Client: The target is the SEC-C motif domain protein from an unclassified Anaeromyxobacter.

Target sequence: MSTPSKPSLDALLASFHAARKLPERIKIAMALVRTGARDDRILAALVRVFGELPVGGSALLATYGDVRAIPDLVRALESDDLLAKADCAICAAEQLSAIAHAIERLGGTLTDGQRARLDRIDREAARLWQPGPDAFPPETSARRPARREPRPGRNVPCPCGSGKKYKRCCALDADAAGQLH

Starting binder: MYFDRQKRKYEKLVKAFENGDFKSEDDFYMLLSFAIRFNDEEGRKVIEKYFDEDKEKTDSEEIQELLELFRFFR

Predicted structure:
């Protein structure tokens, strides 16, 4: 099997849009960044990856270095979506911290309100997370895979919002026991 | 200030993995996330050893996706 020669920017963008799975999109997005090209379509592709993988996508946006990503990062930072969808409060806090870090890497400045909110979220997550076997759901728990399809992510939160709760709190709850997968 | 707490969390994770104390999927996710953000050589060595020796075998698509990014940022 032969491999094609180095693809053009247009070919990479076409492949990005044709990709059906996130891992493929991520690989193409990394190739787009490696071209060194400055193109609004690259920015758009990275914003799409950011929407699907906040930690990795924010790192790619910061590495790409286009300050026009800052509004998208700020919108995500200020949104409640990551916290509301989080299956793990600690992981959600990390995602928000990564977004904030990307904003600063791009030359943006967090407002005092944004920093205060992040501090509160991080302090709450820190109280839930103590490094050790009991700080996070153990591998033997009914912990789910990543938060994406076909199942909820590996950090599906207990309705209580604890970082170690789903497997021991709601997985054996009489009402929610049938929802454990 | 909040980045200081994140760095302390990262340092604890690196030590825990070096000592074999942690192997939960969430701990590995956090280690990967920090290694990508901080591009730290100590954490990278720990991830590479953990991945090779224990053959991190997870159905977590997100961890697999982060590993791809981790390899890119080398």
């Amino acid at each position: 099997m032969s491999t094609p020669s180095k693809p053009s920017l247009d070919a990479l963008l076409a492949s990005f849009h044709a990709a059906r799975k996130l891992p493929e999109r991520i690989k193409i997005a990394m190739a787009l960044v490696r071209t060194g090209a400055r193109d609004d379509r690259i920015l758009a592709a990275l914003v799409r990856v950011f929407g699907e993988l906040p930690v990795g996508g924010s790192a790619l946006l910061a590495t790409y270095g286009d300050v026009r990503a800052i509004p998208d990062l700020v919108r995500a930072l200020e949104s409640d979506d990551l916290l509301a969808k989080a299956d793990c409060a600690i992981c959600a806090a990390e995602q928000l911290s990564a977004i904030a870090h990307a904003i600063e890497r791009l030359g943006g400045t967090l407002t005092d309100g944004q920093r205060a909110r992040l501090d509160r979220i991080d302090r709450e997550a820190a109280r839930l997370w103590q490094p050790g076997p009991d700080a996070f759901p153990p591998e033997t728990s009914a912990r789910r895979p990543a938060r994406r399809e076909p199942r909820p992510g590996r950090n599906v939160p207990c309705p209580c919002g604890s970082g170690k709760k789903y497997k021991r709190c709601c997985a054996l709850d009489a009402d929610a026991a049938g929802q454990l997968h | 200030m909040y980045f200081d707490r994140q760095k302390r969390k990262y340092e604890k994770l690196v030590k825990a993995f070096e000592n074999g104390d942690f192997k939960s999927e969430d701990d590995f996710y956090m280690l990967l996330s920090f290694a990508i953000r901080f591009n730290d050589e100590e954490g990278r060595k720990v991830i590479e050893k953990y991945f090779d020796e224990d053959k991190e075998k997870t159905d977590s698509e997100e961890i697999q996706e982060l590993l791809e990014l981790f390899r890119f940022f080398r």

Consultant: None of these binders has been made or tested, so every structure and outcome is a prediction.

Client: Binder Ile63 has no steady target contact. Predicted gain, loss or no change from p.Ile63Asp?

Consultant: Loss. No reliable complex emerges. Contacts don't explain it, though aspartate may destabilize the binder's fourth helix.

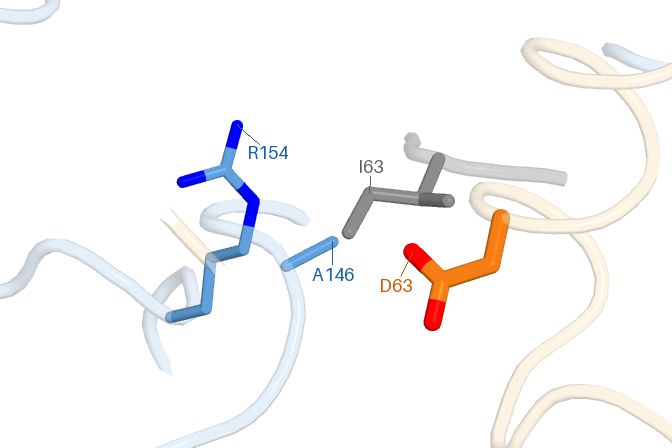
The p.Ile63Asp site, with the old side chain gray, the new one orange, and target Ala146 and Arg154 blue. Here and below, any dashes link polar atoms that lie close in one sampled model; some don't hold up in repeat predictions, and the text doesn't count them.

Client: Binder Ile36 grazes target Ala59. Is predicted binding better after p.Ile36Arg, or not?

Consultant: Not. It's worse, and the binder's placement is uncertain. A bulkier side chain may not fit there.

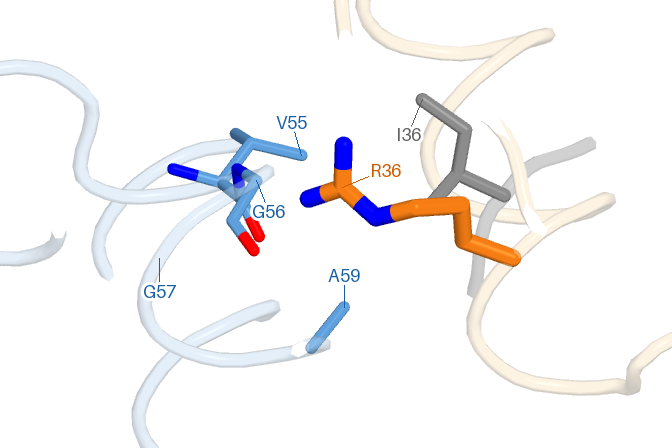
The p.Ile36Arg site with target Val55, Gly56 and Ala59.

Client: Binder Met30 rests on target Ile90 and Glu94. In the model, does p.Met30Phe tighten or loosen the complex?

Consultant: It loosens the complex, leaving no trustworthy pose. Flexible methionine probably fits where a rigid ring cannot.

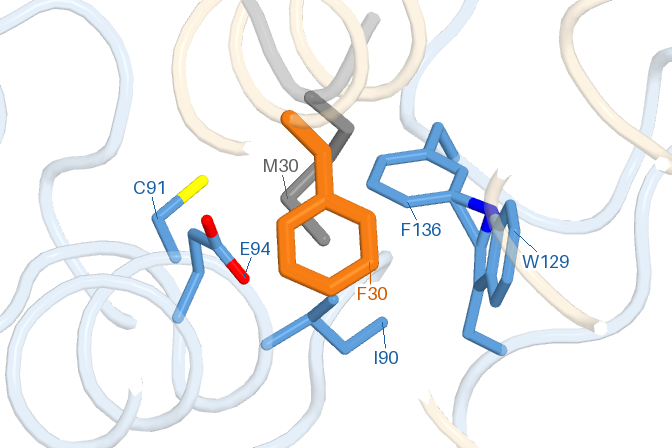
The p.Met30Phe site with target Ile90, Glu94 and Trp129.

Client: Binder Arg37 salt-bridges target Glu94, hydrogen-bonds to Ser97 and lies against Ala98. Tell me plainly whether p.Arg37Ser helps or harms predicted binding.

Consultant: Helps, greatly, and this becomes the working design. The binder shifts, and its Ser37 meets target His101. A small residue may allow better seating, outweighing the lost salt bridge.

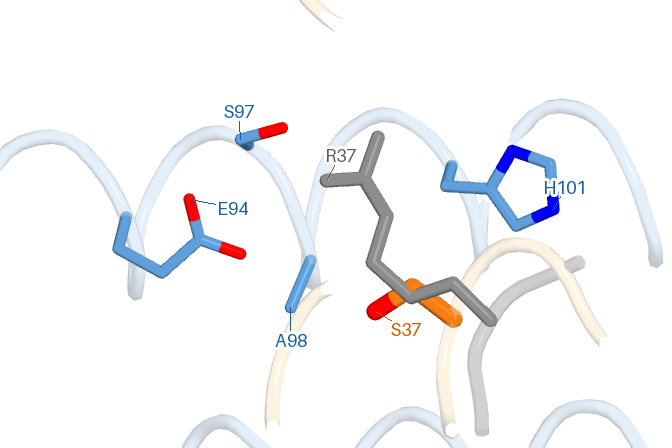
The p.Arg37Ser site with target Glu94, Ser97, Ala98 and His101.

Client: Binder loop residues Gly20, Asp21 and Glu56 have no steady target contacts. Give me a call on p.Gly20Glu, p.Asp21Asn and p.Glu56Asp together: keep, cut, or indifferent?

Consultant: Cut; predicted binding worsens. Binder Asn21 just brushes target Phe136, while binder Ser33 loses its hydrogen bond to target Glu94. No mutation can be singled out.

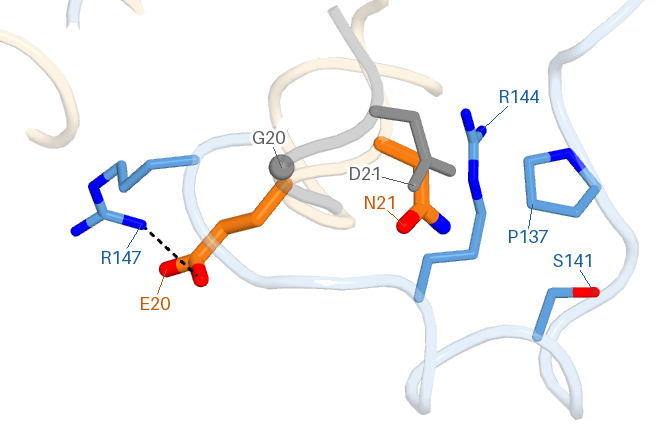
The p.Asp21Asn and p.Gly20Glu sites with target Pro137, Ser141 and Arg144.

Client: Binder Gln6 hydrogen-bonds to target Asp122, and binder Phe73 covers target Ala59, Leu60 and Thr63. True or false: p.Gln6Lys with p.Phe73Leu would cost some predicted binding.

Consultant: True, so both are dropped. Binder Leu73 keeps only target Thr63. Binder Lys6 bridges target Glu94 and Asp122, but binder Arg5 and Lys9 lose their bridges to Asp122, suggesting competition among positive charges.

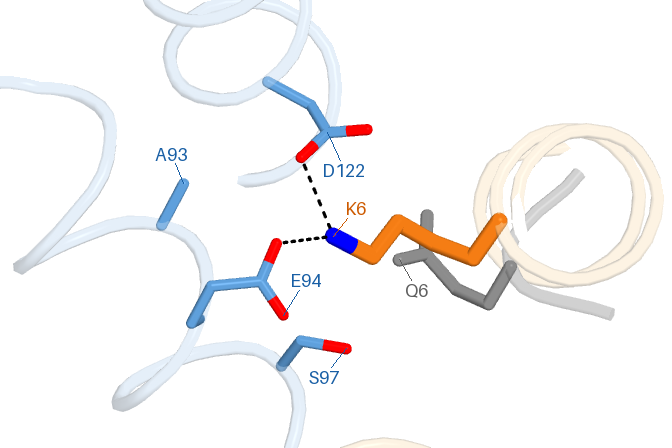
The p.Gln6Lys site with target Glu94, Ser97 and Asp122.

Client: Binder Lys23 skims target Gly132, binder Ile36 skims target Ala59, and binder Lys55 has no steady partner. Predicted gain, loss or no change from p.Lys23Tyr, p.Ile36Tyr and p.Lys55Glu?

Consultant: A large loss, with no dependable pose. Crowding at binder position 36 would fit the arginine result, but the other mutations could contribute.

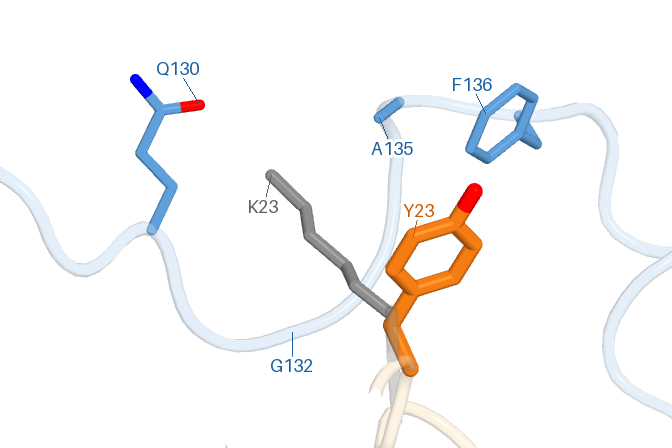
The p.Lys23Tyr site with target Gly132, Ala135 and Phe136.

Client: Binder Phe3 nestles among target Ala100, His101, Glu104, Leu110 and Arg115, and binder Phe38 also meets His101. Is predicted binding better after p.Phe3Leu with p.Phe38Gln, or not?

Consultant: Not. It's worse. Binder Leu3 retains only target Ala100 and Glu104, and binder Gln38 hardly reaches target His101. Broad aromatic rings probably cover this patch better.

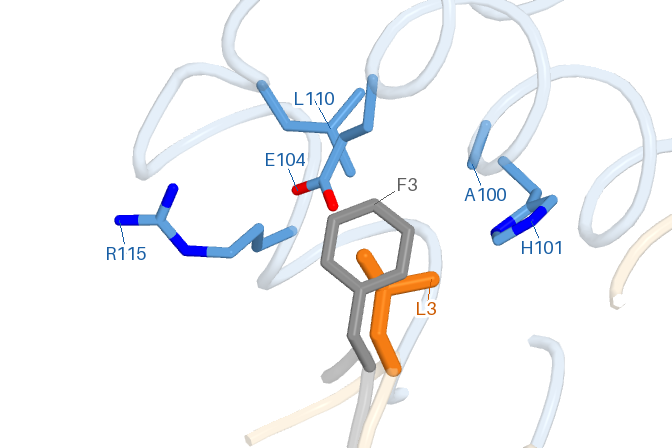
The p.Phe3Leu site with target Ala100, His101, Glu104, Leu110 and Arg115.

Client: Binder Lys12 and Lys55 lack steady target contacts. In the model, do p.Lys12Ala and p.Lys55Phe tighten or loosen the complex?

Consultant: Neither; it is about unchanged, so the working design stays. Binder Phe55 finds target Phe136 while binder Tyr29 leaves target Glu94, perhaps an even trade.

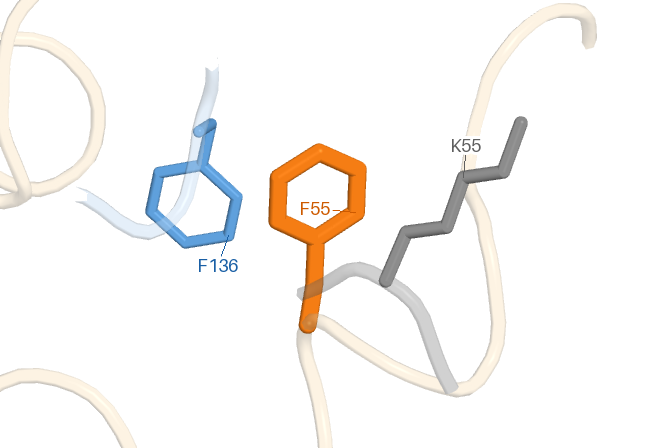
The p.Lys55Phe site with target Phe136.

Client: Binder Tyr29 lies on target Cys91 and Glu94. Binder Phe72 and Phe73 share target Leu60, with the former also on Met30 and Arg34, the latter on Ala59 and Thr63. Tell me plainly whether p.Tyr29Val, p.Phe72Leu and p.Phe73Met help or harm predicted binding.

Consultant: They harm it badly, and no credible complex forms. Removing these rings together may sacrifice too much packing, though no single ring is shown to be essential.

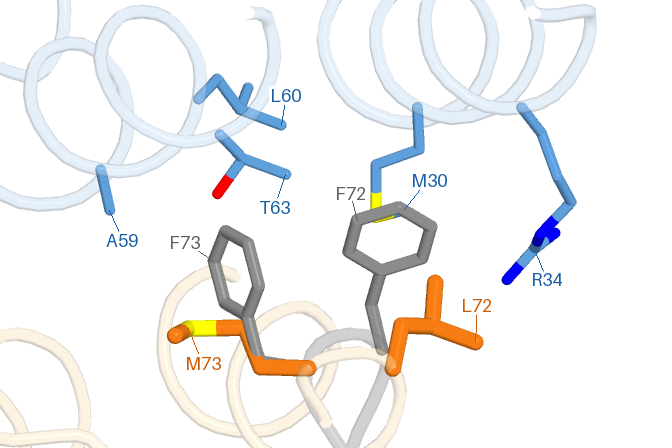
The p.Phe72Leu and p.Phe73Met sites with target Met30, Arg34 and Leu60.

Client: Binder Lys9 bridges target Asp122 and leans on Trp129. Binder Lys23 grazes target Gly132, and binder Glu65 touches target Ile26. Your call on p.Lys9Gln, p.Lys23Arg and p.Glu65Arg: keep, cut, or indifferent?

Consultant: Cut; predicted binding worsens sharply, and the pose is unresolved. Glutamine cannot form the salt bridge, and arginine may suit the greasy patch around target Ile26 poorly. Either could matter.

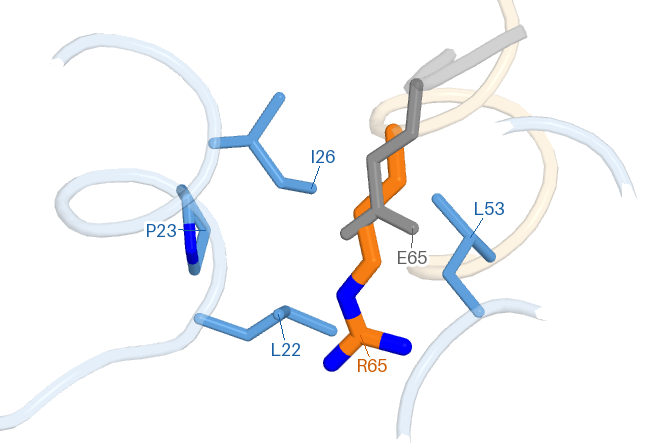
The p.Glu65Arg site with target Leu22, Pro23, Ile26 and Leu53.

Client: Binder Gln6 hydrogen-bonds to target Asp122, while binder Asp26 and Lys55 have no steady partners. True or false: p.Gln6Lys, p.Asp26Glu and p.Lys55Phe would cost some predicted binding.

Consultant: True, so they are discarded. Binder Glu26 reaches target Cys88. Binder Lys6 again bridges target Glu94 and Asp122 as binder Lys9 loses Asp122. That repetition makes Lys6 a suspect, although it is never tried alone.

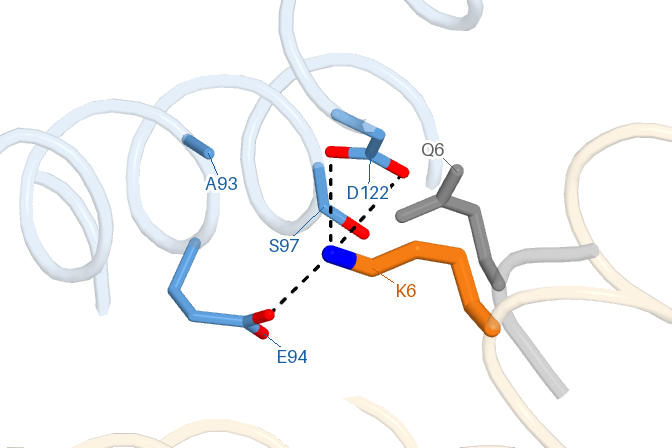
The p.Gln6Lys site with target Ala93, Glu94 and Asp122.

Client: Binder Glu25 makes no steady target contact. Predicted gain, loss or no change from p.Glu25Asp?

Consultant: Loss. Binder Asp25 finds no partner either, and the pose shifts, pulling binder Tyr29, Met30 and Ser37 off target Glu94, Trp129 and His101, respectively. Aspartate's weaker helix preference might unsettle the second helix.

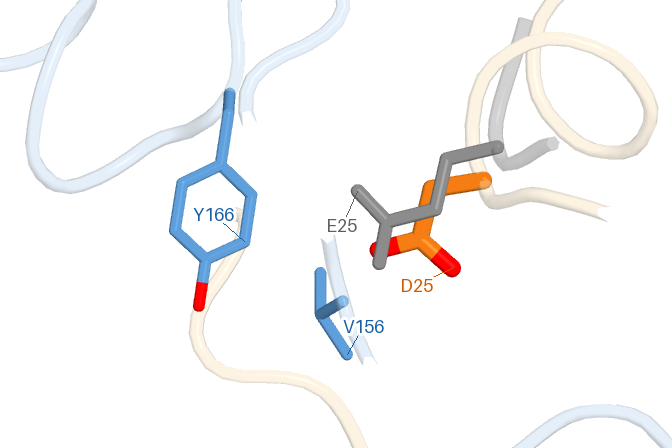
The p.Glu25Asp site with target Val156 and Tyr166.

Client: Binder Glu65 touches target Ile26, binder Glu68 touches target Lys27, and binder Phe72 covers target Met30, Arg34 and Leu60. Is predicted binding better after p.Glu65Tyr, p.Glu68Met and p.Phe72Gly, or not?

Consultant: Better, yes, and all three enter the working design. Binder Tyr65 spreads across target Leu22, Pro23, Ile26 and Leu53, and binder Met68 across target Pro23, Ile26 and Lys27. The backbone of binder Gly72 hydrogen-bonds to target Arg34. This largely nonpolar surface probably prefers hydrophobic partners to glutamates, but the credit is shared.

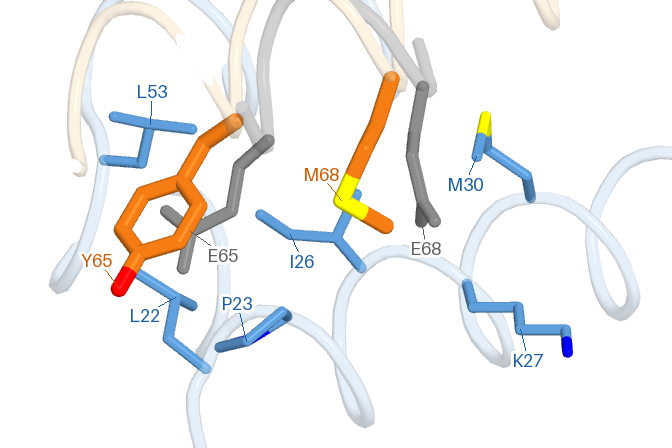
The p.Glu65Tyr and p.Glu68Met sites with target Leu22, Pro23, Ile26, Lys27 and Leu53.

Client: Binder Asp26 now brushes target Pro159 and Tyr166, and binder Phe34 rests on target Glu94. In the model, do p.Asp26Ile and p.Phe34Leu tighten or loosen the complex?

Consultant: They tighten it, and both carry forward. Binder Ile26 settles against target Ile90, Pro159 and Cys160, while binder Leu34 only skims target Glu94 and Ser97. Replacing a charge beside nonpolar residues plausibly helps, though neither mutation is isolated.

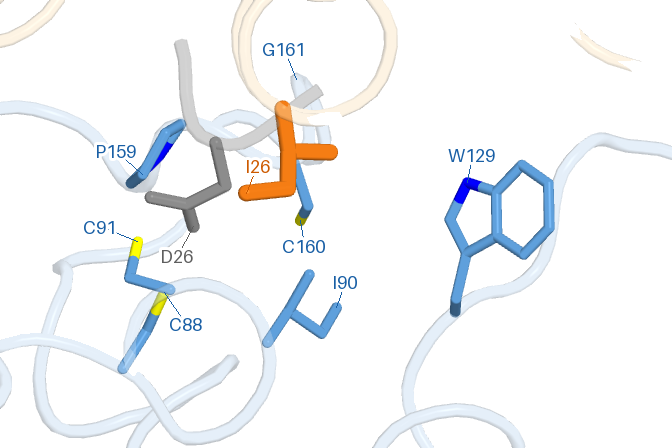
The p.Asp26Ile site with target Ile90, Pro159 and Cys160.

Client: Binder Glu61 has no steady target contact, and binder Phe73 now touches only target Leu60. Tell me plainly whether p.Glu61Lys with p.Phe73Leu helps or harms predicted binding.

Consultant: Helps; both stay. Binder Leu73 contacts target Met30, Ala59 and Leu60, and binder Glu25 and Ile26 gain backbone hydrogen bonds to target Tyr166. Binder Lys61 finds no partner but could act indirectly. Leucine at 73 accompanied a loss earlier, so its value may depend on its companions, perhaps the neighboring glycine.

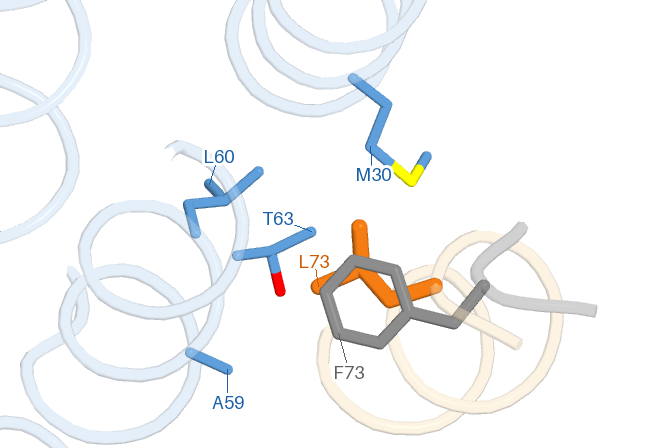
The p.Phe73Leu site with target Met30, Ala59, Leu60 and Thr63.

Client: Which design is best overall?

Consultant: This latest one, predicted to bind far better than the start, with a confidently modelled interface.

Final binder: MYFDRQKRKYEKLVKAFENGDFKSEIDFYMLLSLAISFNDEEGRKVIEKYFDEDKEKTDSKEIQYLLMLFRGLR

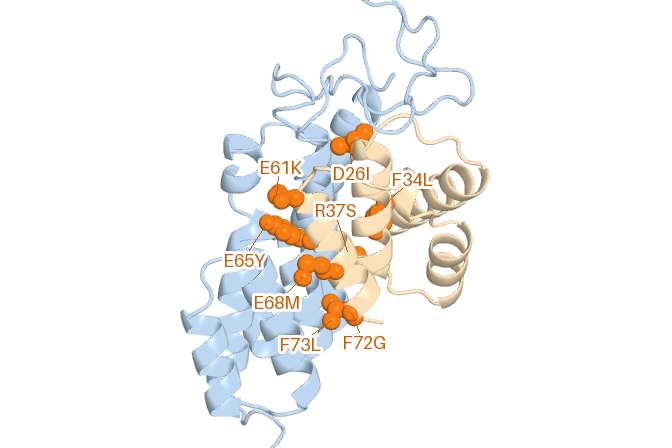
The final complex, target pale blue and binder pale orange, with side chains that differ from the start as orange spheres.

Client: So what does this target want?

Consultant: The predictions favor hydrophobic side chains at binder positions 65, 68, 69 and 73, covering the target surface from Leu22 and Ile26 to Met30 and Leu60, with glycine accepted at binder position 72. Around target His101, they favor aromatic Phe3 and Phe38 and small Ser37 on the binder. Near target Ile90 and Cys91, they favor binder Ile26, Tyr29 and flexible Met30. Target Glu94, Asp119 and Asp122 suit positive binder Arg5 and Lys9, with neutral Gln6 between them.

On the binder, the predictions disfavor arginine at 36 or 37, phenylalanine at 30, and aspartate at 25 or 63. Less certainly, because they come with other mutations, they also disfavor lysine at 6 and tyrosine at 36.